# Designing a nanobody against a helix-turn-helix protein

The target, a helix-turn-helix family protein from Bacilli, poses a mixed chemical problem. Its largely helical site sets tyrosine and methionine side chains among charges of both signs, so a binder must cover greasy surface without stranding charged groups.

Target sequence: MSVQENIKKIREAKGITQTSVAKYASLSEMQYYRLEKEAKKIDPNVLFYIAKFLGVDMNIFFNDELTDNVIKDFVK

Starting nanobody: QVQLQESGGGLVQAGGSLRLSCVASGRISSNHLMVWFRQAPGKERKFVAAIRGSDTDLAESVKGRFTISRDNAKNTVHLQMNSLKPEDTAVYYCHSFDFGTEDDYWGKGTQVTVSS

Folding the sequences together gives this model.
């Protein structure tokens, strides 16, 4: 799984909208939509704010097992 | 529920043009994001163009060659592809996303093949 897929999984598991993450990270809705959909490197500063808003350590996005563990705690 | 149907794909010589259409069977509004993606064999699906109301966005690789437009009366989005190159060869998918409900729908795709 990609970093983008892990971000999406955590966001959806916590019931957080793309619009609210985009606002917090100072991105337009379109910019955030593309961020989740494109296999491109994400600006580390943007990634930091996404992680902060989602309430997770940024390194979780880079590890599929850690991501799955976070999701498990929210979908119960 | 929204169903999306792409059309207009085919075989074309390099330098040629094609016009893709995506017809939605359900309600779409000016607030819906309508998107074209493409996927070449063995590659990941890549963003091509998006339209939301009058706002448009294009991938850098297609700027100046492709134009996205929408006909709200016909629930249709068009991708005009000019100056086609062999690297534009892919299956082109239509995607619909509603930022309010986060509902998303994918079409089945239409093949575009650009011969050199």
């Amino acid at each position: 799984m990609s970093v983008q897929e892990n971000i999406k999984k955590i966001r959806e598991a916590k019931g957080i909208t793309q619009t609210s993450v985009a606002k917090y990270a100072s991105l337009s809705e379109m910019q955030y939509y593309r961020l989740e959909k494109e296999a491109k490197k994400i600006d580390p500063n943007v990634l930091f704010y996404i992680a902060k808003f989602l309430g997770v350590d940024m390194n979780i996005f880079f590890n599929d097992e850690l991501t799955d563990n976070v999701i498990k705690d929210f979908v119960k | 529920q929204v169903q999306l149907q792409e059309s207009g794909g085919g075989l074309v010589q390099a330098g040629g043009s094609l016009r893709l259409s995506c017809v939605a069977s359900g309600r779409i509004s000016s607030n819906h994001l309508m998107v074209w993606f493409r996927q070449a064999p063995g590659k990941e699906r890549k963003f091509v163009a998006a339209i939301r109301g009058s706002d448009t966005d294009l991938a850098e690789s297609v700027k100046g060659r492709f134009t996205i437009s929408r006909d709200n009366a016909k629930n249709t989005v068009h991708l005009q592809m000019n100056s086609l190159k062999p690297e534009d060869t892919a299956v082109y998918y239509c995607h619909s996303f509603d930022f309010g409900t986060e509902d998303d729908y994918w079409g089945k795709g239409t093949q575009v093949t650009v011969s050199s």

All structures here are modeled, so every effect on binding is a prediction, not a measurement. Residues are numbered sequentially along each chain, without an antibody numbering scheme. Each candidate mutates the parent, the best binder so far.

## 1. R52->P, D57->S, F97->Y

In the binder's CDR2, R52 forms a salt bridge with target E29, while D57 pairs with target R34 and rests against M30. In CDR3, F97 packs against target Q18 and Y33. If these mutations are introduced, binding is predicted to weaken sharply.

No reliable pose emerges. Losing both salt bridges is a plausible cause, though the mutations cannot be judged separately.

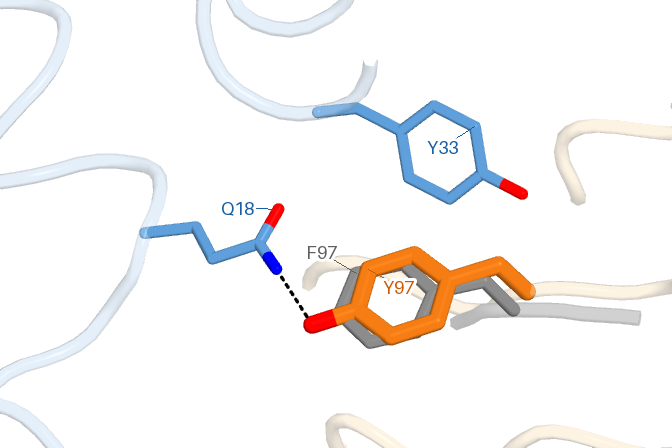
F97->Y beside target Q18 and Y33, with the old side chain in gray, the new one in orange and target residues in blue. The close-ups each come from a single predicted structure, whose polar contacts are dashed; the text counts only contacts that most of the models share.

## 2. L33->N, H95->F, F99->S

Binder L33 (CDR1), H95 and F99 (both CDR3) all lie against target Y33. H95 also hydrogen-bonds to it, and F99 reaches target E29. The mutant's predicted binding is greatly diminished.

Its position on the target is uncertain. Asparagine and serine offer little hydrophobic surface and phenylalanine cannot replace histidine's hydrogen bond, so the tyrosine probably loses its snug surroundings.

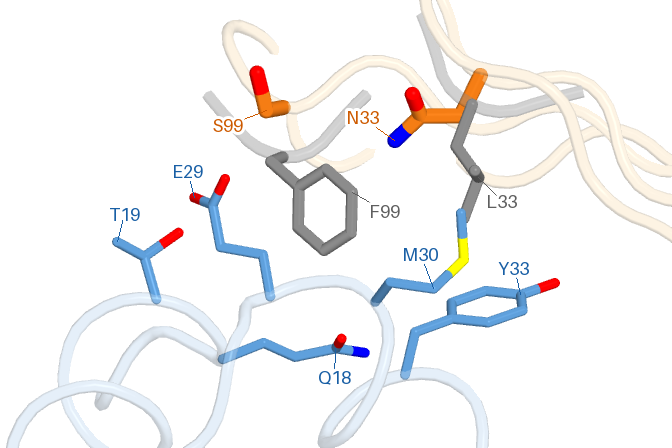
F99->S and L33->N, laid onto the parent's pose, near target Q18, E29, M30 and Y33.

## 3. R52->F, F97->Y, F99->G

Binder R52 pairs with target E29, and F97 and F99 help cover target Y33. Carrying these mutations, the binder is predicted to be severely impaired relative to the parent.

The model cannot place it with confidence. The loss of a positive charge and an entire ring may explain this.

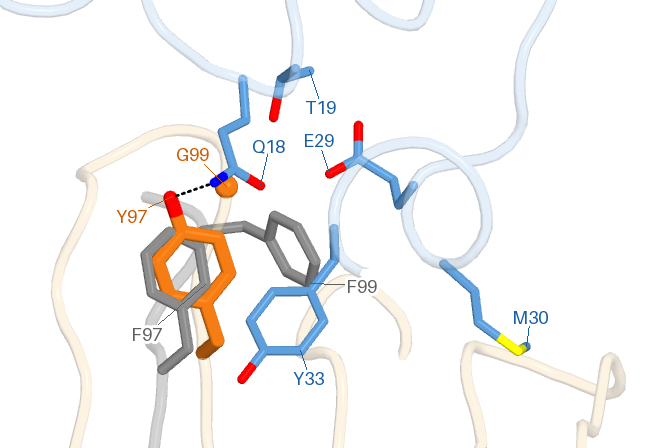
F99->G and F97->Y near target Q18, E29, M30 and Y33.

## 4. H32->I, D104->E

Neither binder H32 in CDR1 nor D104 in CDR3 keeps steady contact with the target. The predicted verdict on this variant is an improved binder, and it becomes the parent.

E104 forms salt bridges with target K8 and K37, while I32 stays off the interface. Glutamate's extra methylene probably brings the charge within reach of the lysines, although I32 may contribute indirectly.

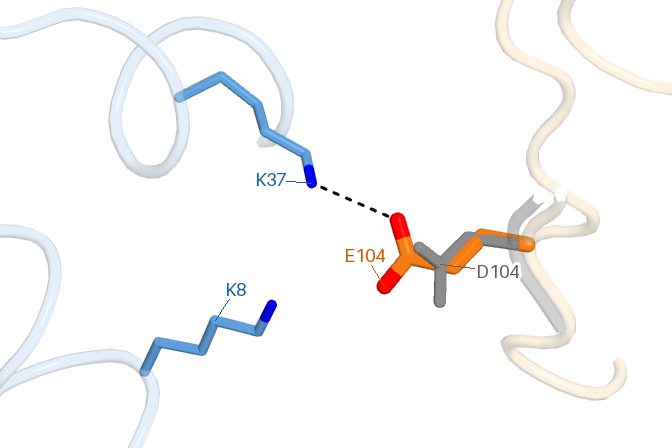
D104->E with target K8 and K37.

## 5. D57->E, L58->G, E102->T

Binder D57 engages target M30 and R34, and L58 grazes R34. In CDR3, E102 pairs with target R11, packs against T17 and hydrogen-bonds to the Q18 backbone, though it lies near the like charge of target E12. With these mutations, binding is expected to weaken greatly.

Binder E57 keeps the salt bridge but leaves target M30, which the framework's F47 now touches. G58 makes no steady contact, and T102 only brushes target R11 and T17. Short, neutral threonine probably loses more than it gains by easing repulsion.

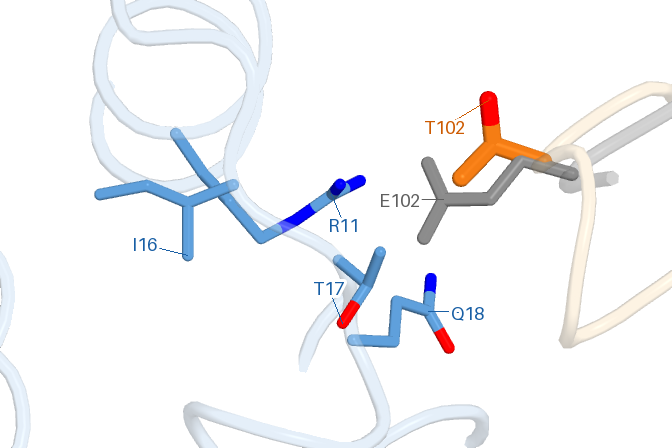
E102->T near target R11, T17 and Q18.

## 6. G53->N, G100->K, D103->R

Binder G53 in CDR2 and G100 and D103 in CDR3 have no lasting target contacts. This mutant shows enhanced binding in the prediction and becomes the parent.

The new residues make no steady contacts either, leaving the gain unexplained. Altered loop shape or the added positive charge might be responsible.

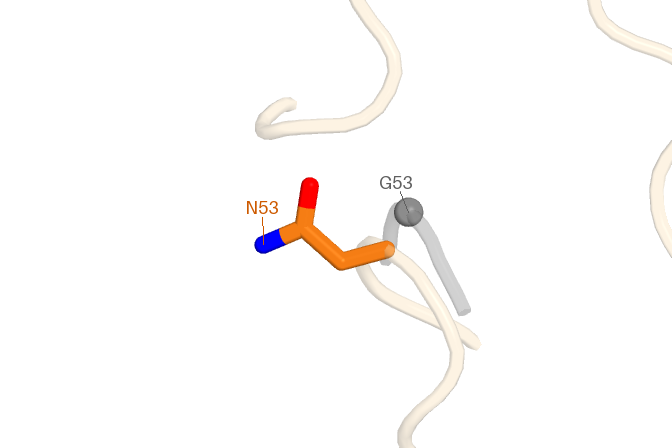
G53->N, with no target residue close enough to be drawn.

## 7. A50->I, D55->R

In CDR2, binder A50 sits against target M30, which D55 only skims. With both mutations, the binder is predicted to fall far below the parent.

I50 touches target M30 and Y33, and R55 still only skims M30, but binder D57 loses its packing against target M30 and R34. The branched isoleucine may crowd its neighbor, and the charge reversal at 55 could also hurt.

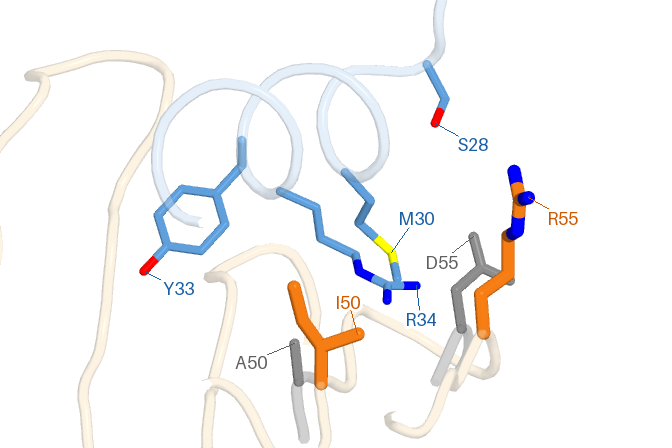
A50->I and D55->R near target M30, Y33 and R34.

## 8. R52->Y, F97->L

Binder R52 supplies the salt bridge to target E29, and F97 spans target Q18 and Y33. The modeled verdict is a strongly impaired binder.

Y52 packs against target E29 and hydrogen-bonds to it, while L97 keeps target Y33 but loses Q18. A neutral hydroxyl may be a poor substitute for arginine's charge, and leucine lacks a ring's breadth.

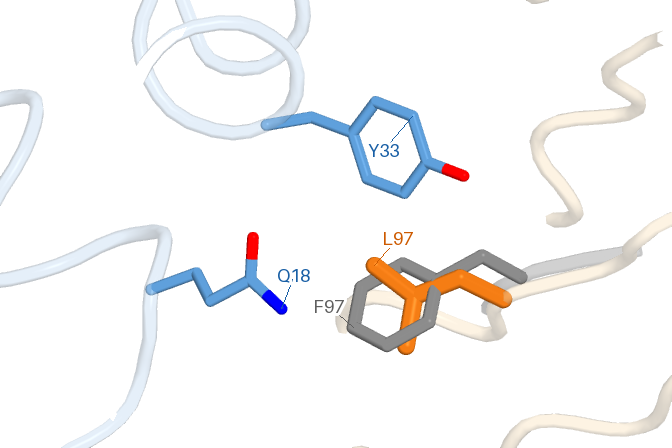
F97->L with target Q18 and Y33.

## 9. D57->E, F99->L

Binder D57 packs against target M30 and R34 and pairs with the latter. F99 touches target Q18, E29 and Y33 in this parent. If both are mutated, predicted binding drops steeply.

E57 retains the salt bridge and the M30 contact but no longer packs against R34. L99 touches only target E29, and binder E102 loses its packing on target T17. Even these conservative changes seem to loosen the fit.

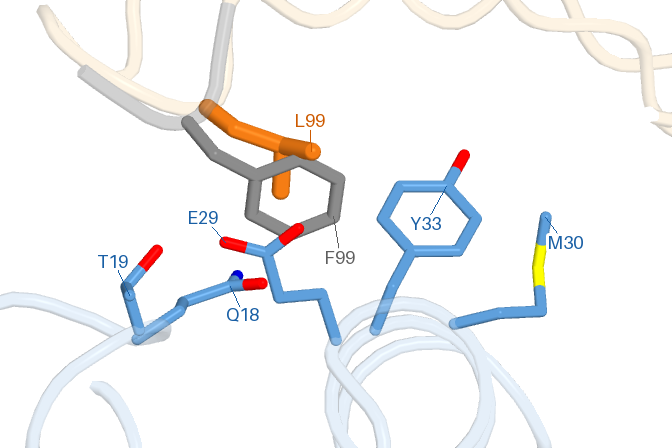
F99->L near target Q18, E29 and Y33.

## 10. S29->P, N31->D, D98->N

Binder S29 and N31 in CDR1 and D98 in CDR3 lack steady target contacts. The mutant's computed binding is diminished, and the parent stays.

The replacements also stay off the target, so contacts do not account for the decline. An effect on loop conformation is possible.

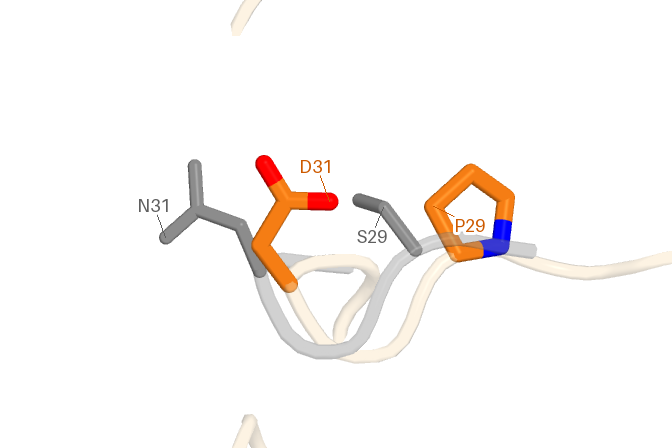
S29->P and N31->D, with no target residue near enough to be drawn.

## 11. I51->F, L58->I, F97->W

Binder I51 in CDR2 has no steady target contact, L58 grazes target R34, and F97 lies against target Q18 and Y33. Carrying these mutations, the binder is about unchanged in predicted binding, and the parent is kept.

F51 and I58 behave like their predecessors. W97 preserves the packing and adds a hydrogen bond to target Q18. A larger ring apparently fits, but the new bond brings no net gain in this combination.

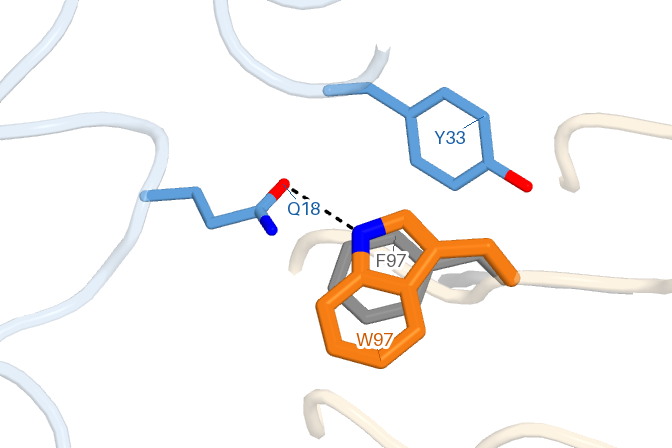
F97->W with target Q18 and Y33.

## 12. S29->P, N31->D, D55->G

Binder S29 and N31 are off the interface, and D55 lightly touches target M30. The predicted verdict is an improved binder, which becomes the parent.

None of the new residues holds a target contact, but binder R52 now packs against target M30. Glycine may let CDR2 settle closer. Candidate 10 shares the CDR1 mutations, so the difference lies in gaining G55, keeping D98, or both.

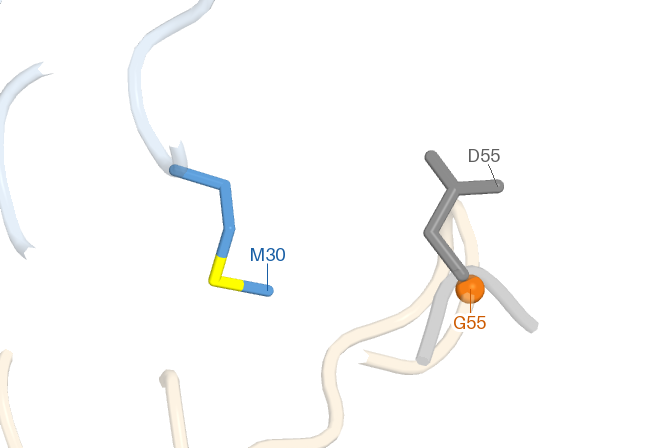
D55->G near target M30.

## 13. A50->Y, L58->Y, E102->S

Binder A50 contacts target M30, L58 brushes target R34, and E102 holds target R11, T17 and the Q18 backbone. If these mutations are made, binding is expected to become much weaker.

S102 keeps only the backbone hydrogen bond, and Y58 makes no steady contact. Y50 touches target M30, but binder R52 and D57 lose their packing there, and D57 also stops packing against target R34. Binder F99 gains contacts with target M30 and the T19 backbone. Crowding at 50 and the lost salt bridge probably outweigh those gains.

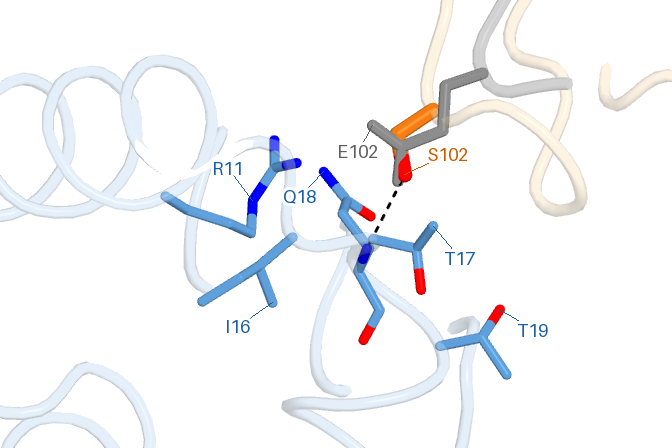
E102->S near target R11, T17 and Q18.

## 14. A59->G, F97->Y, F99->R

Binder A59 in CDR2 grazes target R34. F97 and F99 lie against target Y33, reaching Q18 and E29 respectively. The mutant's predicted binding is drastically diminished.

No dependable pose results. Arginine might in principle pair with target E29, but it sacrifices an aromatic ring, as every replacement at 99 has. F97->Y never appears alone, so its own effect is unknown.

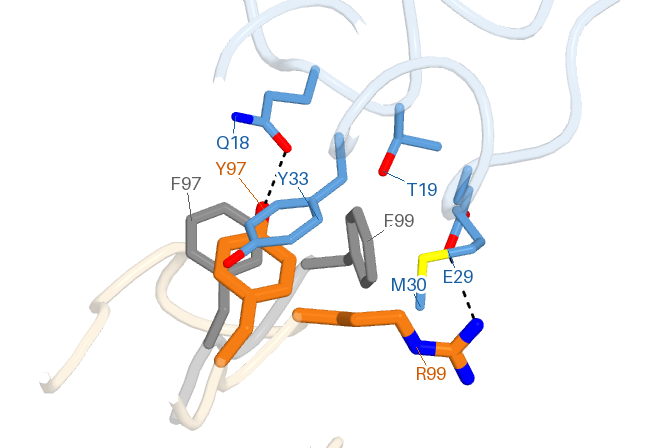
F99->R and F97->Y near target Q18, E29 and Y33.

## 15. L33->S, A59->Y, E104->W

In this parent, binder L33 packs against target M30 and Y33, A59 skims target R34, and E104 pairs with target K37. With these mutations, the binder is predicted to be far weaker than the parent.

Its placement is unresolved. Lost hydrophobic cover, a lost salt bridge and the bulk of the new rings could each contribute.

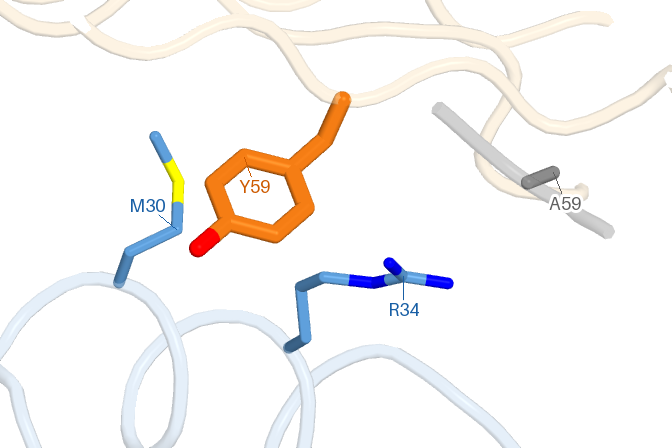
A59->Y, laid onto the parent's pose, near target M30 and R34.

## 16. L33->I, G55->K, E102->Y

Binder L33 covers target M30 and Y33, G55 has no steady contact, and E102 engages target R11, T17 and Q18. The computed verdict is a heavily impaired binder.

The model finds no convincing pose. Like threonine and serine, tyrosine at 102 cannot form the salt bridge to target R11. The other mutations may also disturb their loops.

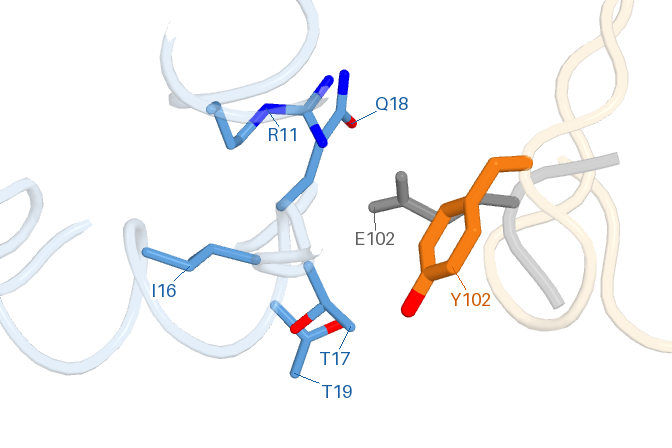
E102->Y near target R11, T17 and Q18.

## What this target wants

Candidate 12 is the best overall and carries the mutations of candidates 4 and 6. It is predicted to bind far better than the starting nanobody, with a moderately confident interface.

Final nanobody: QVQLQESGGGLVQAGGSLRLSCVASGRIPSDILMVWFRQAPGKERKFVAAIRNSGTDLAESVKGRFTISRDNAKNTVHLQMNSLKPEDTAVYYCHSFDFKTEREYWGKGTQVTVSS

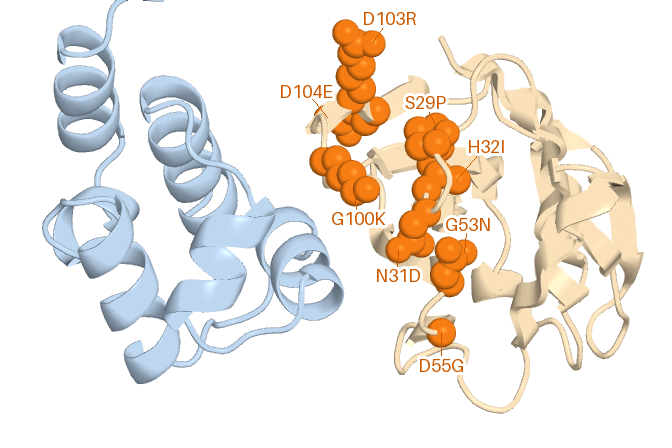
The final complex, with the target in pale blue, the binder in pale orange and side chains that differ from the start as orange spheres.

The predictions favor enclosing target Y33 with the binder's hydrophobic L33, V35 and F37, aromatic rings at 97 and 99, and a hydrogen bond from H95. Tryptophan appears tolerated at 97. Binder F37 also reaches target K37, while F47 covers target R34 and E38, though neither was varied. Beside target M30, small residues look best at binder positions 50 and 55.

Around this core, the models favor matched charges: binder R52 for target E29, D57 for target R34, E102 for target R11, and E104 for target K37. Reach seems to matter too, with aspartate preferred at 57 and glutamate at 104.

Because mutations came in groups, these preferences are inferences. They argue against neutralizing the charges, giving up the rings, making position 33 polar or enlarging position 50. The predicted gains all come from changes at the rim or away from the interface, with the core residues left intact.